Side-chain recognition between a helical minibinder and a bacterial Aha1-like protein

The target was a bacterial Activator of Hsp90 ATPase homologue 1/2-like C-terminal domain-containing protein, and the starting design was a minibinder of 71 residues. All structures and effects described here were computed, and none was measured by experiment.

Target sequence: MIDLGTTISVTIRAPIEEVWNALTTPEQIKRWFFGVDTETDWQVGSPLVHRGEWGGNPYEDKGAILRFEPPTLLVHSHWSPASGLADRPEHYQEVSWSLTDRDGATTLTVTETNLPSEQAKAISEESWKAALTSLKELLET

Starting design: SKAFELLILHALLRLAELFIEYKKQLIKDIEKSGIDKKEKKDELDNARWLLEMFKGMKEQTKEELERVKAR

The binder met the target with two helices. On helix 1, Phe4 lay against target Thr133, Ser134 and Glu137, while Ile8 and Leu12 covered target Phe34. Arg14, Leu15, Leu18, Phe19 and Tyr22 followed the target helix from Gln119 to Ser127, and Lys23 reached the backbone of target Ala82. On helix 2, Leu50, Met53, Phe54 and Met57 formed a nonpolar patch over target Trp54 and Ala82, with Gln60 hydrogen-bonded to the backbone of target Gly55. This design was the first running best.

1. Leu18→Tyr was a large predicted loss for binding. The leucine had rested against target Ile123 and Glu126, whereas the variant could not be placed reliably on the target. A long ring with a polar tip may have been too bulky for this close meeting of helices.

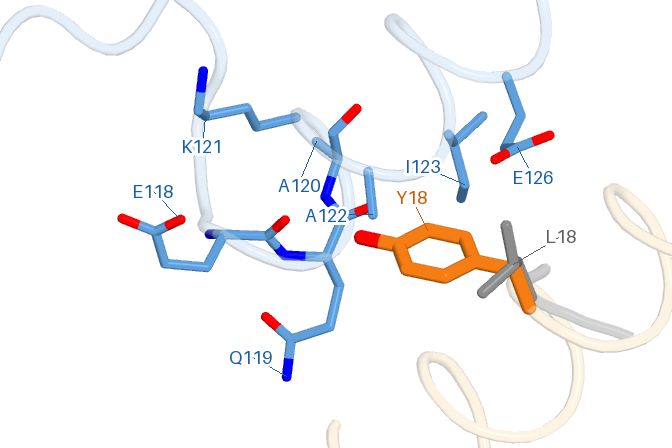
Leu18→Tyr, laid onto the earlier design's pose near target Ala122, Ile123 and Glu126, with the old side chain gray, the new one orange and target residues blue. Dashes in these pictures mark polar contacts in a single prediction; a bond that most other predictions lack is treated as absent in the text.

2. Judged against the running best, Leu18→Phe/Lys23→Arg/Phe54→Arg conferred greatly diminished predicted binding. No dependable arrangement of the complex emerged. The mutations put a ring beside target Ile123, altered the hydrogen-bond donor to target Ala82 and brought a charge to the nonpolar contact with target Trp54. Any of these could have contributed.

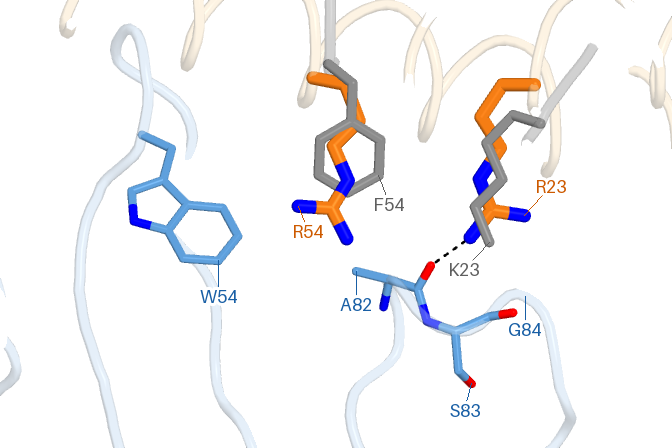
Lys23→Arg and Phe54→Arg with target Trp54, Ala82, Ser83 and Gly84.

3. With Ile8→Glu/Arg14→Lys/Leu15→Gln, the modelled complex seemed far more loosely bound. Its geometry was uncertain. Ile8 had covered target Phe34 and Leu15 had adjoined target Glu126 and Ser127, so polar replacements plausibly made both sites costlier to bury. Lysine kept the charge of Arg14, though perhaps not its salt bridge to target Glu126.

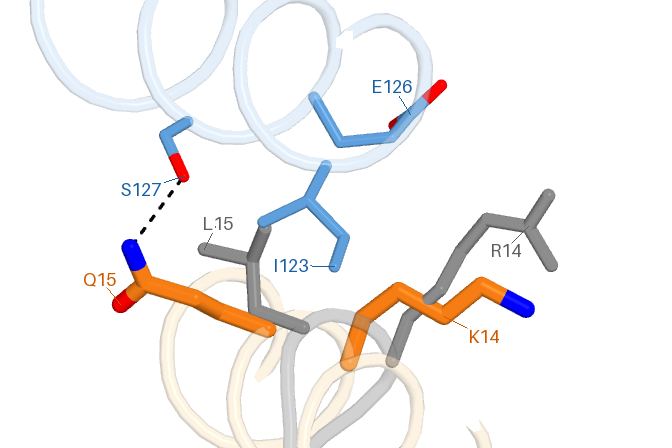
Leu15→Gln and Arg14→Lys with target Ile123, Glu126 and Ser127.

4. Upon Leu18→Val, the complex was predicted to form much less readily. No convincing binding mode was found. Valine is nonpolar but shorter than leucine and less favorable in a helix, and it may have failed to reach target Ile123 and Glu126. Together with the tyrosine result, this suggested a narrow tolerance of shape at position 18.

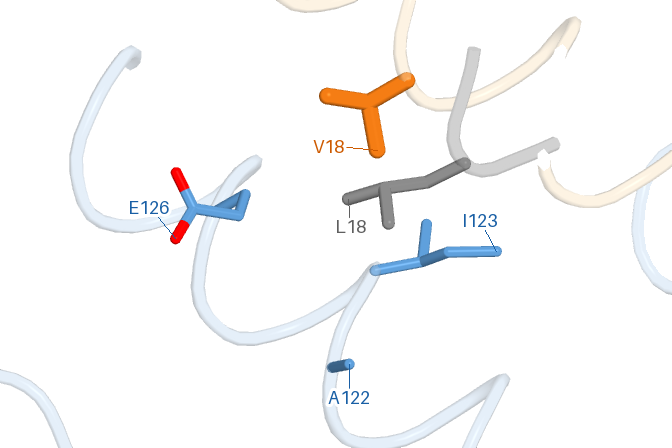
Leu18→Val with target Ala122, Ile123 and Glu126.

5. Owing to Phe54→Trp, the computed complex weakened sharply. The phenylalanine on helix 2 had fitted against target Trp54 and Ala82, and with its replacement the binder had no well-defined position. Since aromatic character was retained, the larger size or different shape of the indole was the likelier cause.

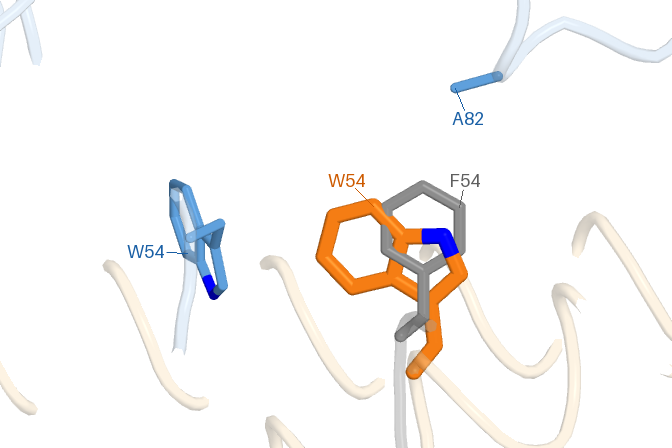
Binder Phe54→Trp with target Trp54 and Ala82.

6. Arg14→Thr/Leu18→Glu/Phe19→Leu was a heavy loss for predicted binding. The new contacts could not be assigned with confidence. The mutations removed the salt-bridge partner of target Glu126, set a like charge beside that glutamate and took a ring away from target Ile123. Repulsion and poorer packing were both plausible, but could not be separated.

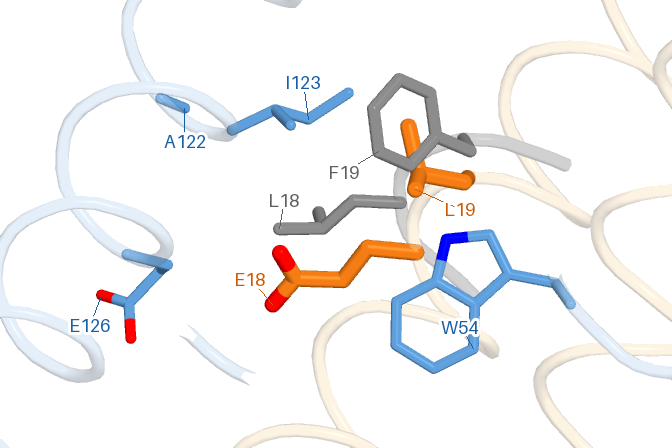
Leu18→Glu and Phe19→Leu with target Trp54, Ala122, Ile123 and Glu126.

7. Compared with the running best, still the starting design, Leu15→Ile conferred greatly improved predicted binding. Both isomers lay against target Glu126 and Ser127, so the contacts did not explain the difference. Branching nearer the backbone may have suited the surface around the small serine. Ile15 was carried forward.

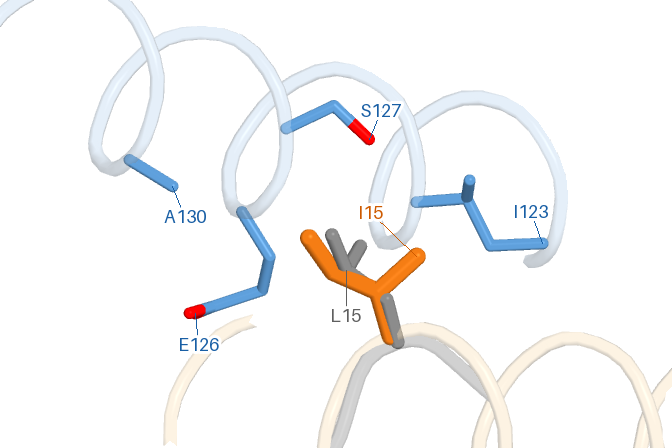
Leu15→Ile with target Ile123, Glu126, Ser127 and Ala130.

8. With Gln60→Met, the modelled complex seemed about as tightly bound as before. Methionine stayed against target Gly55 but could not hydrogen-bond to its backbone. Elsewhere, Leu18 gained contact with target Ala122, and Tyr22 lost its hydrogen bond to target Ser117. These bonds to loops were apparently modest in value or offset by packing. Gln60 was retained.

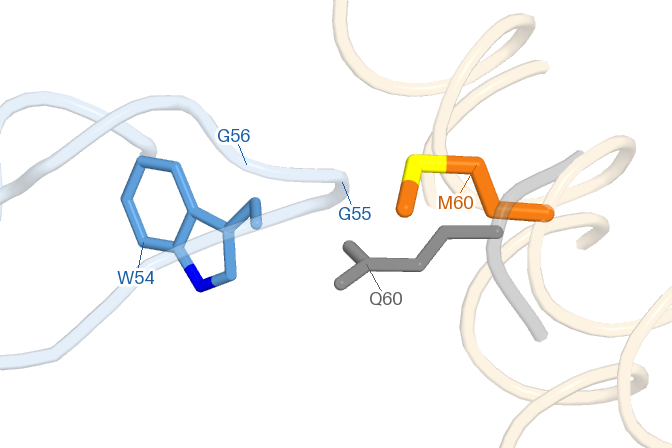
Gln60→Met with target Trp54, Gly55 and Gly56.

9. Upon Ile8→Met/Phe19→Tyr/Met57→Val, the complex was predicted to form more readily. Position 8 shifted from target Phe34 to target Thr133 and Ser134. Tyr19 kept the phenylalanine's contacts with target Ala82 and Ile123 and added target Trp54. Val57 also met that tryptophan, whereas Met57 in the running best had only grazed target Gly55. Tyr22 gained a hydrogen bond to the backbone of target Ser83, while the losses included the salt bridge from Arg14 to target Glu126. Fuller enclosure of the tryptophan may have helped, although no single mutation could be credited. All three entered the running best.

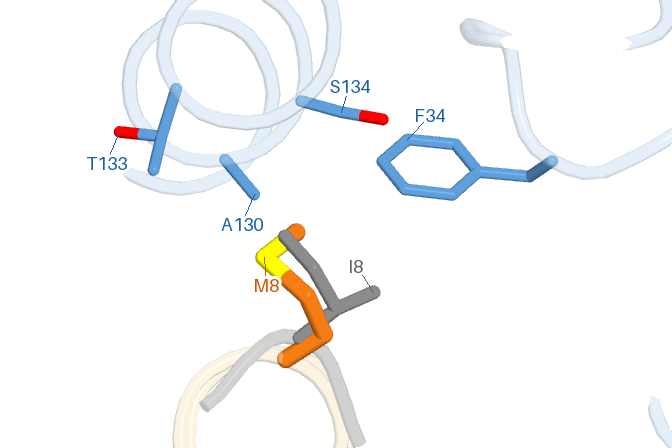
Ile8→Met with target Phe34, Ala130, Thr133 and Ser134.

10. After Met8→Trp, the computed complex stayed about as strong. The indole exchanged target Thr133 for target Phe34 and Ala130 while keeping target Ser134, and Leu12 returned to target Phe34. The site evidently had room for a large side chain without rewarding it, and Met8 remained.

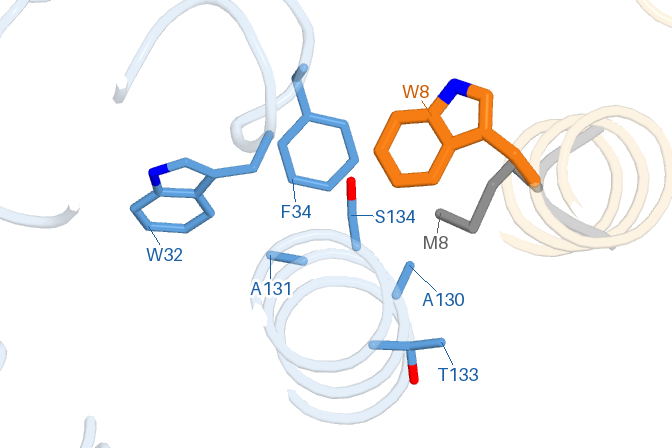
Met8→Trp with target Phe34, Ala130, Thr133 and Ser134.

11. Phe4→Tyr/Leu18→Phe/Leu50→Asp was a large predicted loss for binding. No trustworthy placement was obtained. Leu18 had fitted against target Ala122, Ile123 and Glu126, where a ring may again have been unsuitable. However, the charge replacing Leu50 beside target Ala82, or the new hydroxyl near target Ser134 and Glu137, could also have mattered.

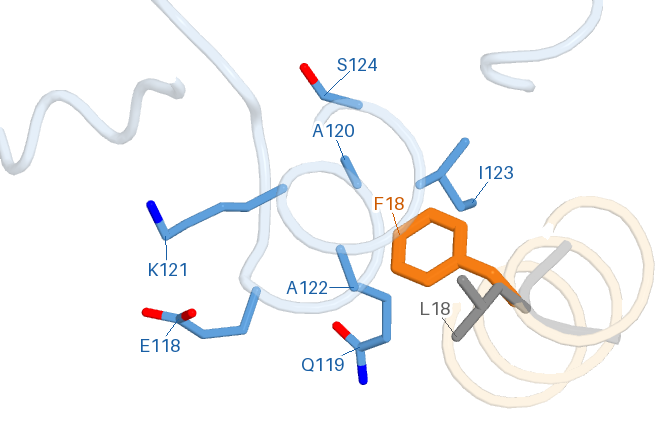
Leu18→Phe, laid onto the earlier design's pose, with target residues Glu118 to Ser124.

12. Judged against the running best, Lys23→Ala conferred essentially no change in predicted binding. The lysine's hydrogen bonds to the backbone of target Ala82 and Ser83 disappeared, and alanine made no lasting contact. Tyr22 settled against target Ser83, while Phe54 left target Ala82. The bonds may have done little more than repay the cost of desolvating the lysine. The mutation was not kept.

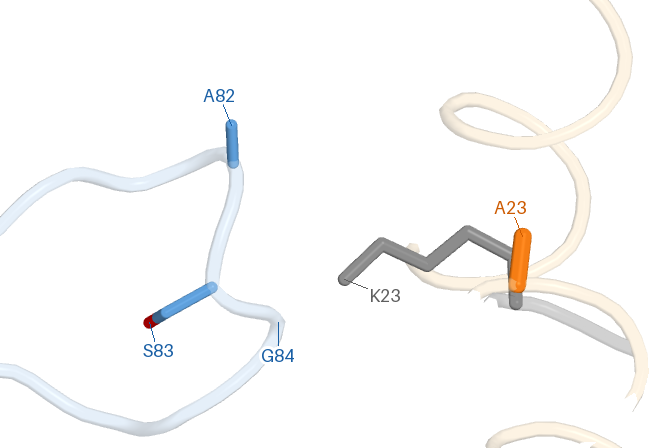
Lys23→Ala with target Ala82, Ser83 and Gly84.

13. With Phe4→His/Met53→Ser/Phe54→Val, the modelled complex seemed far more loosely bound. His4 preserved the contacts with target Ser134 and Glu137. Ser53 hydrogen-bonded to target Asn57 but no longer covered target Trp54, and Val54 only brushed that ring and lost target Ala82. Gln60 also lost its bond to target Gly55. Uncovering the tryptophan was the likeliest explanation, though the mutations were not tested separately.

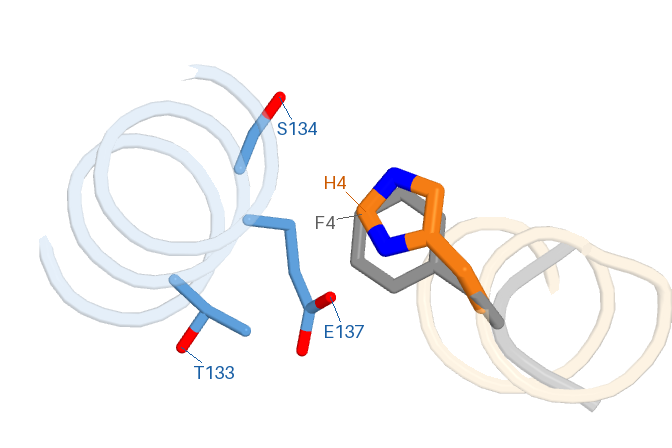
Phe4→His with target Thr133, Ser134 and Glu137.

14. Upon Phe4→Met, the complex was expected to form about as readily. Methionine held on to target Glu137 but not target Ser134. Leu12 regained target Phe34, and Gln60 lost its hydrogen bond to the target backbone. A ring seemed unnecessary at this end of helix 1, but without a clear gain Phe4 stayed.

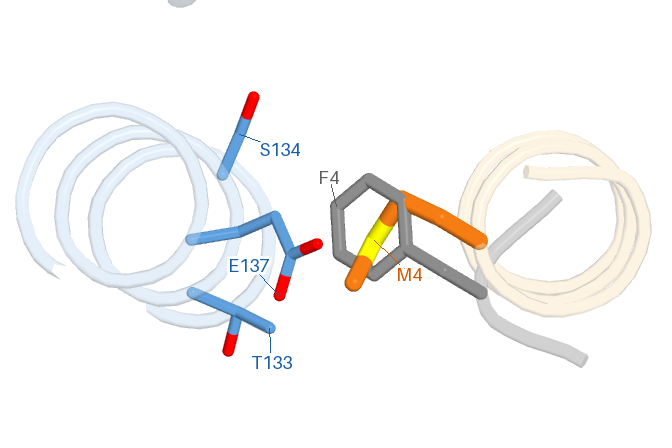
Phe4→Met with target Thr133, Ser134 and Glu137.

15. Owing to Lys23→Leu, the computed complex strengthened. Leucine gave up the hydrogen bonds to target Ala82 and Ser83 and made only glancing contact with the former. Tyr22 again settled against target Ser83, as it had with alanine at position 23, so the contacts alone did not account for the gain. A larger nonpolar side chain may have supported neighboring binder residues better. Leu23 was carried forward.

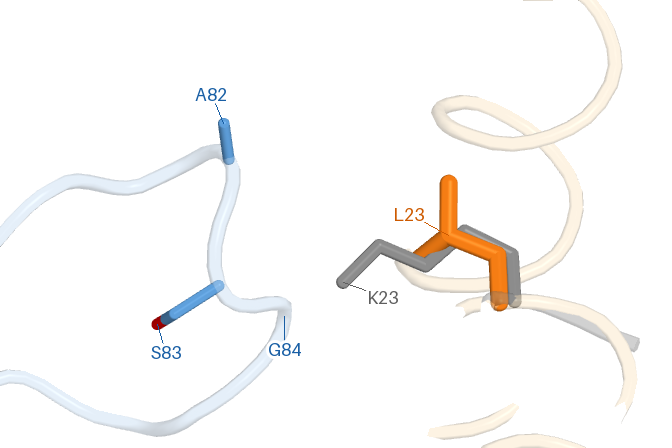
Lys23→Leu with target Ala82, Ser83 and Gly84.

16. Glu39→Ser was predicted to be roughly binding-neutral. The glutamate on helix 2 had formed a salt bridge with Arg88 in a target loop, and serine found no regular partner. Ion pairs exposed to water often contribute little, which may have applied here. Glu39 was retained.

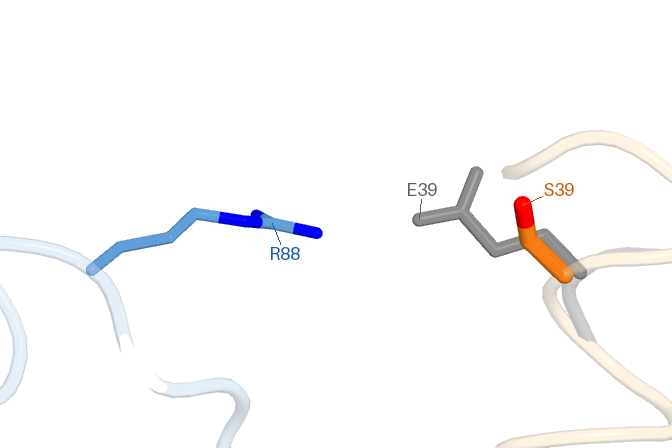
Glu39→Ser with target Arg88.

17. Relative to the running best, Glu63→Ala conferred no appreciable change in predicted binding. Neither side chain made persistent contact with the target from this part of helix 2, consistent with a position outside the interface. The running best was unchanged.

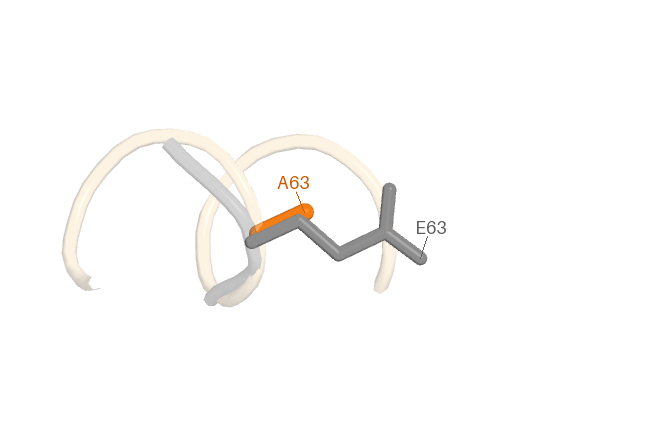
Glu63→Ala, with no target residue near enough to be drawn.

18. With Gln25→Glu, the modelled complex seemed about as tightly bound. These similarly shaped side chains both lay against target Gln119, suggesting that this helix 1 contact was insensitive to the added charge. Gln25 was retained.

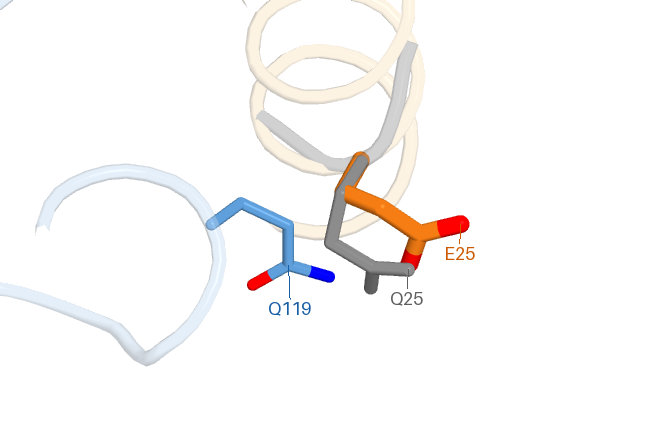
Gln25→Glu with target Gln119.

The best design overall carried Ile8→Met/Leu15→Ile/Phe19→Tyr/Lys23→Leu/Met57→Val. Its interface was modelled with confidence, and its predicted binding was far better than that of the starting design.

Final design: SKAFELLMLHALLRIAELYIEYLKQLIKDIEKSGIDKKEKKDELDNARWLLEMFKGVKEQTKEELERVKAR

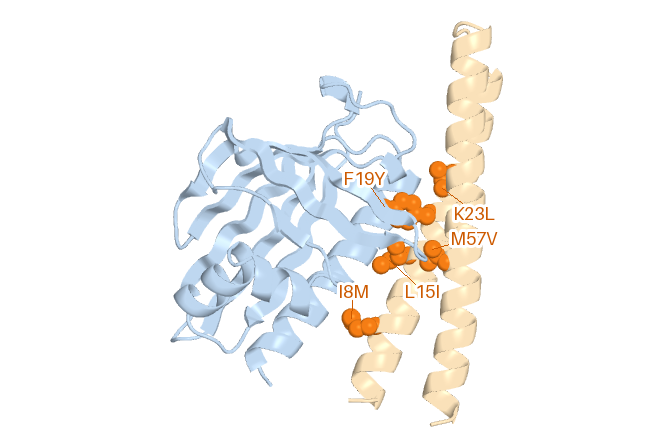
The whole final complex, with the target pale blue, the binder pale orange and the side chains that differ from the start as orange spheres.

Taken together, the predictions favored closely fitted, mostly nonpolar side chains over two regions of the target. Along the target helix bearing Ile123, Glu126 and Ser127, they preferred isoleucine at binder position 15 and leucine at 18, with Tyr22, never varied, alongside. Around target Trp54 and Ala82, they favored phenylalanine at binder position 54, accompanied by Tyr19, Leu50, Met53 and Val57, although those four positions were varied only in combinations. At position 23, leucine was preferred to both alanine and a hydrogen-bonding lysine.

Binder positions 4, 8, 25, 39, 60 and 63 each tolerated a substitution, and several hydrogen bonds and salt bridges appeared dispensable. The predictions argued against a ring or a shorter side chain at position 18 and against an indole at 54. Less directly, they also disfavored placing charges in the nonpolar contacts or trimming the side chains that covered target Trp54.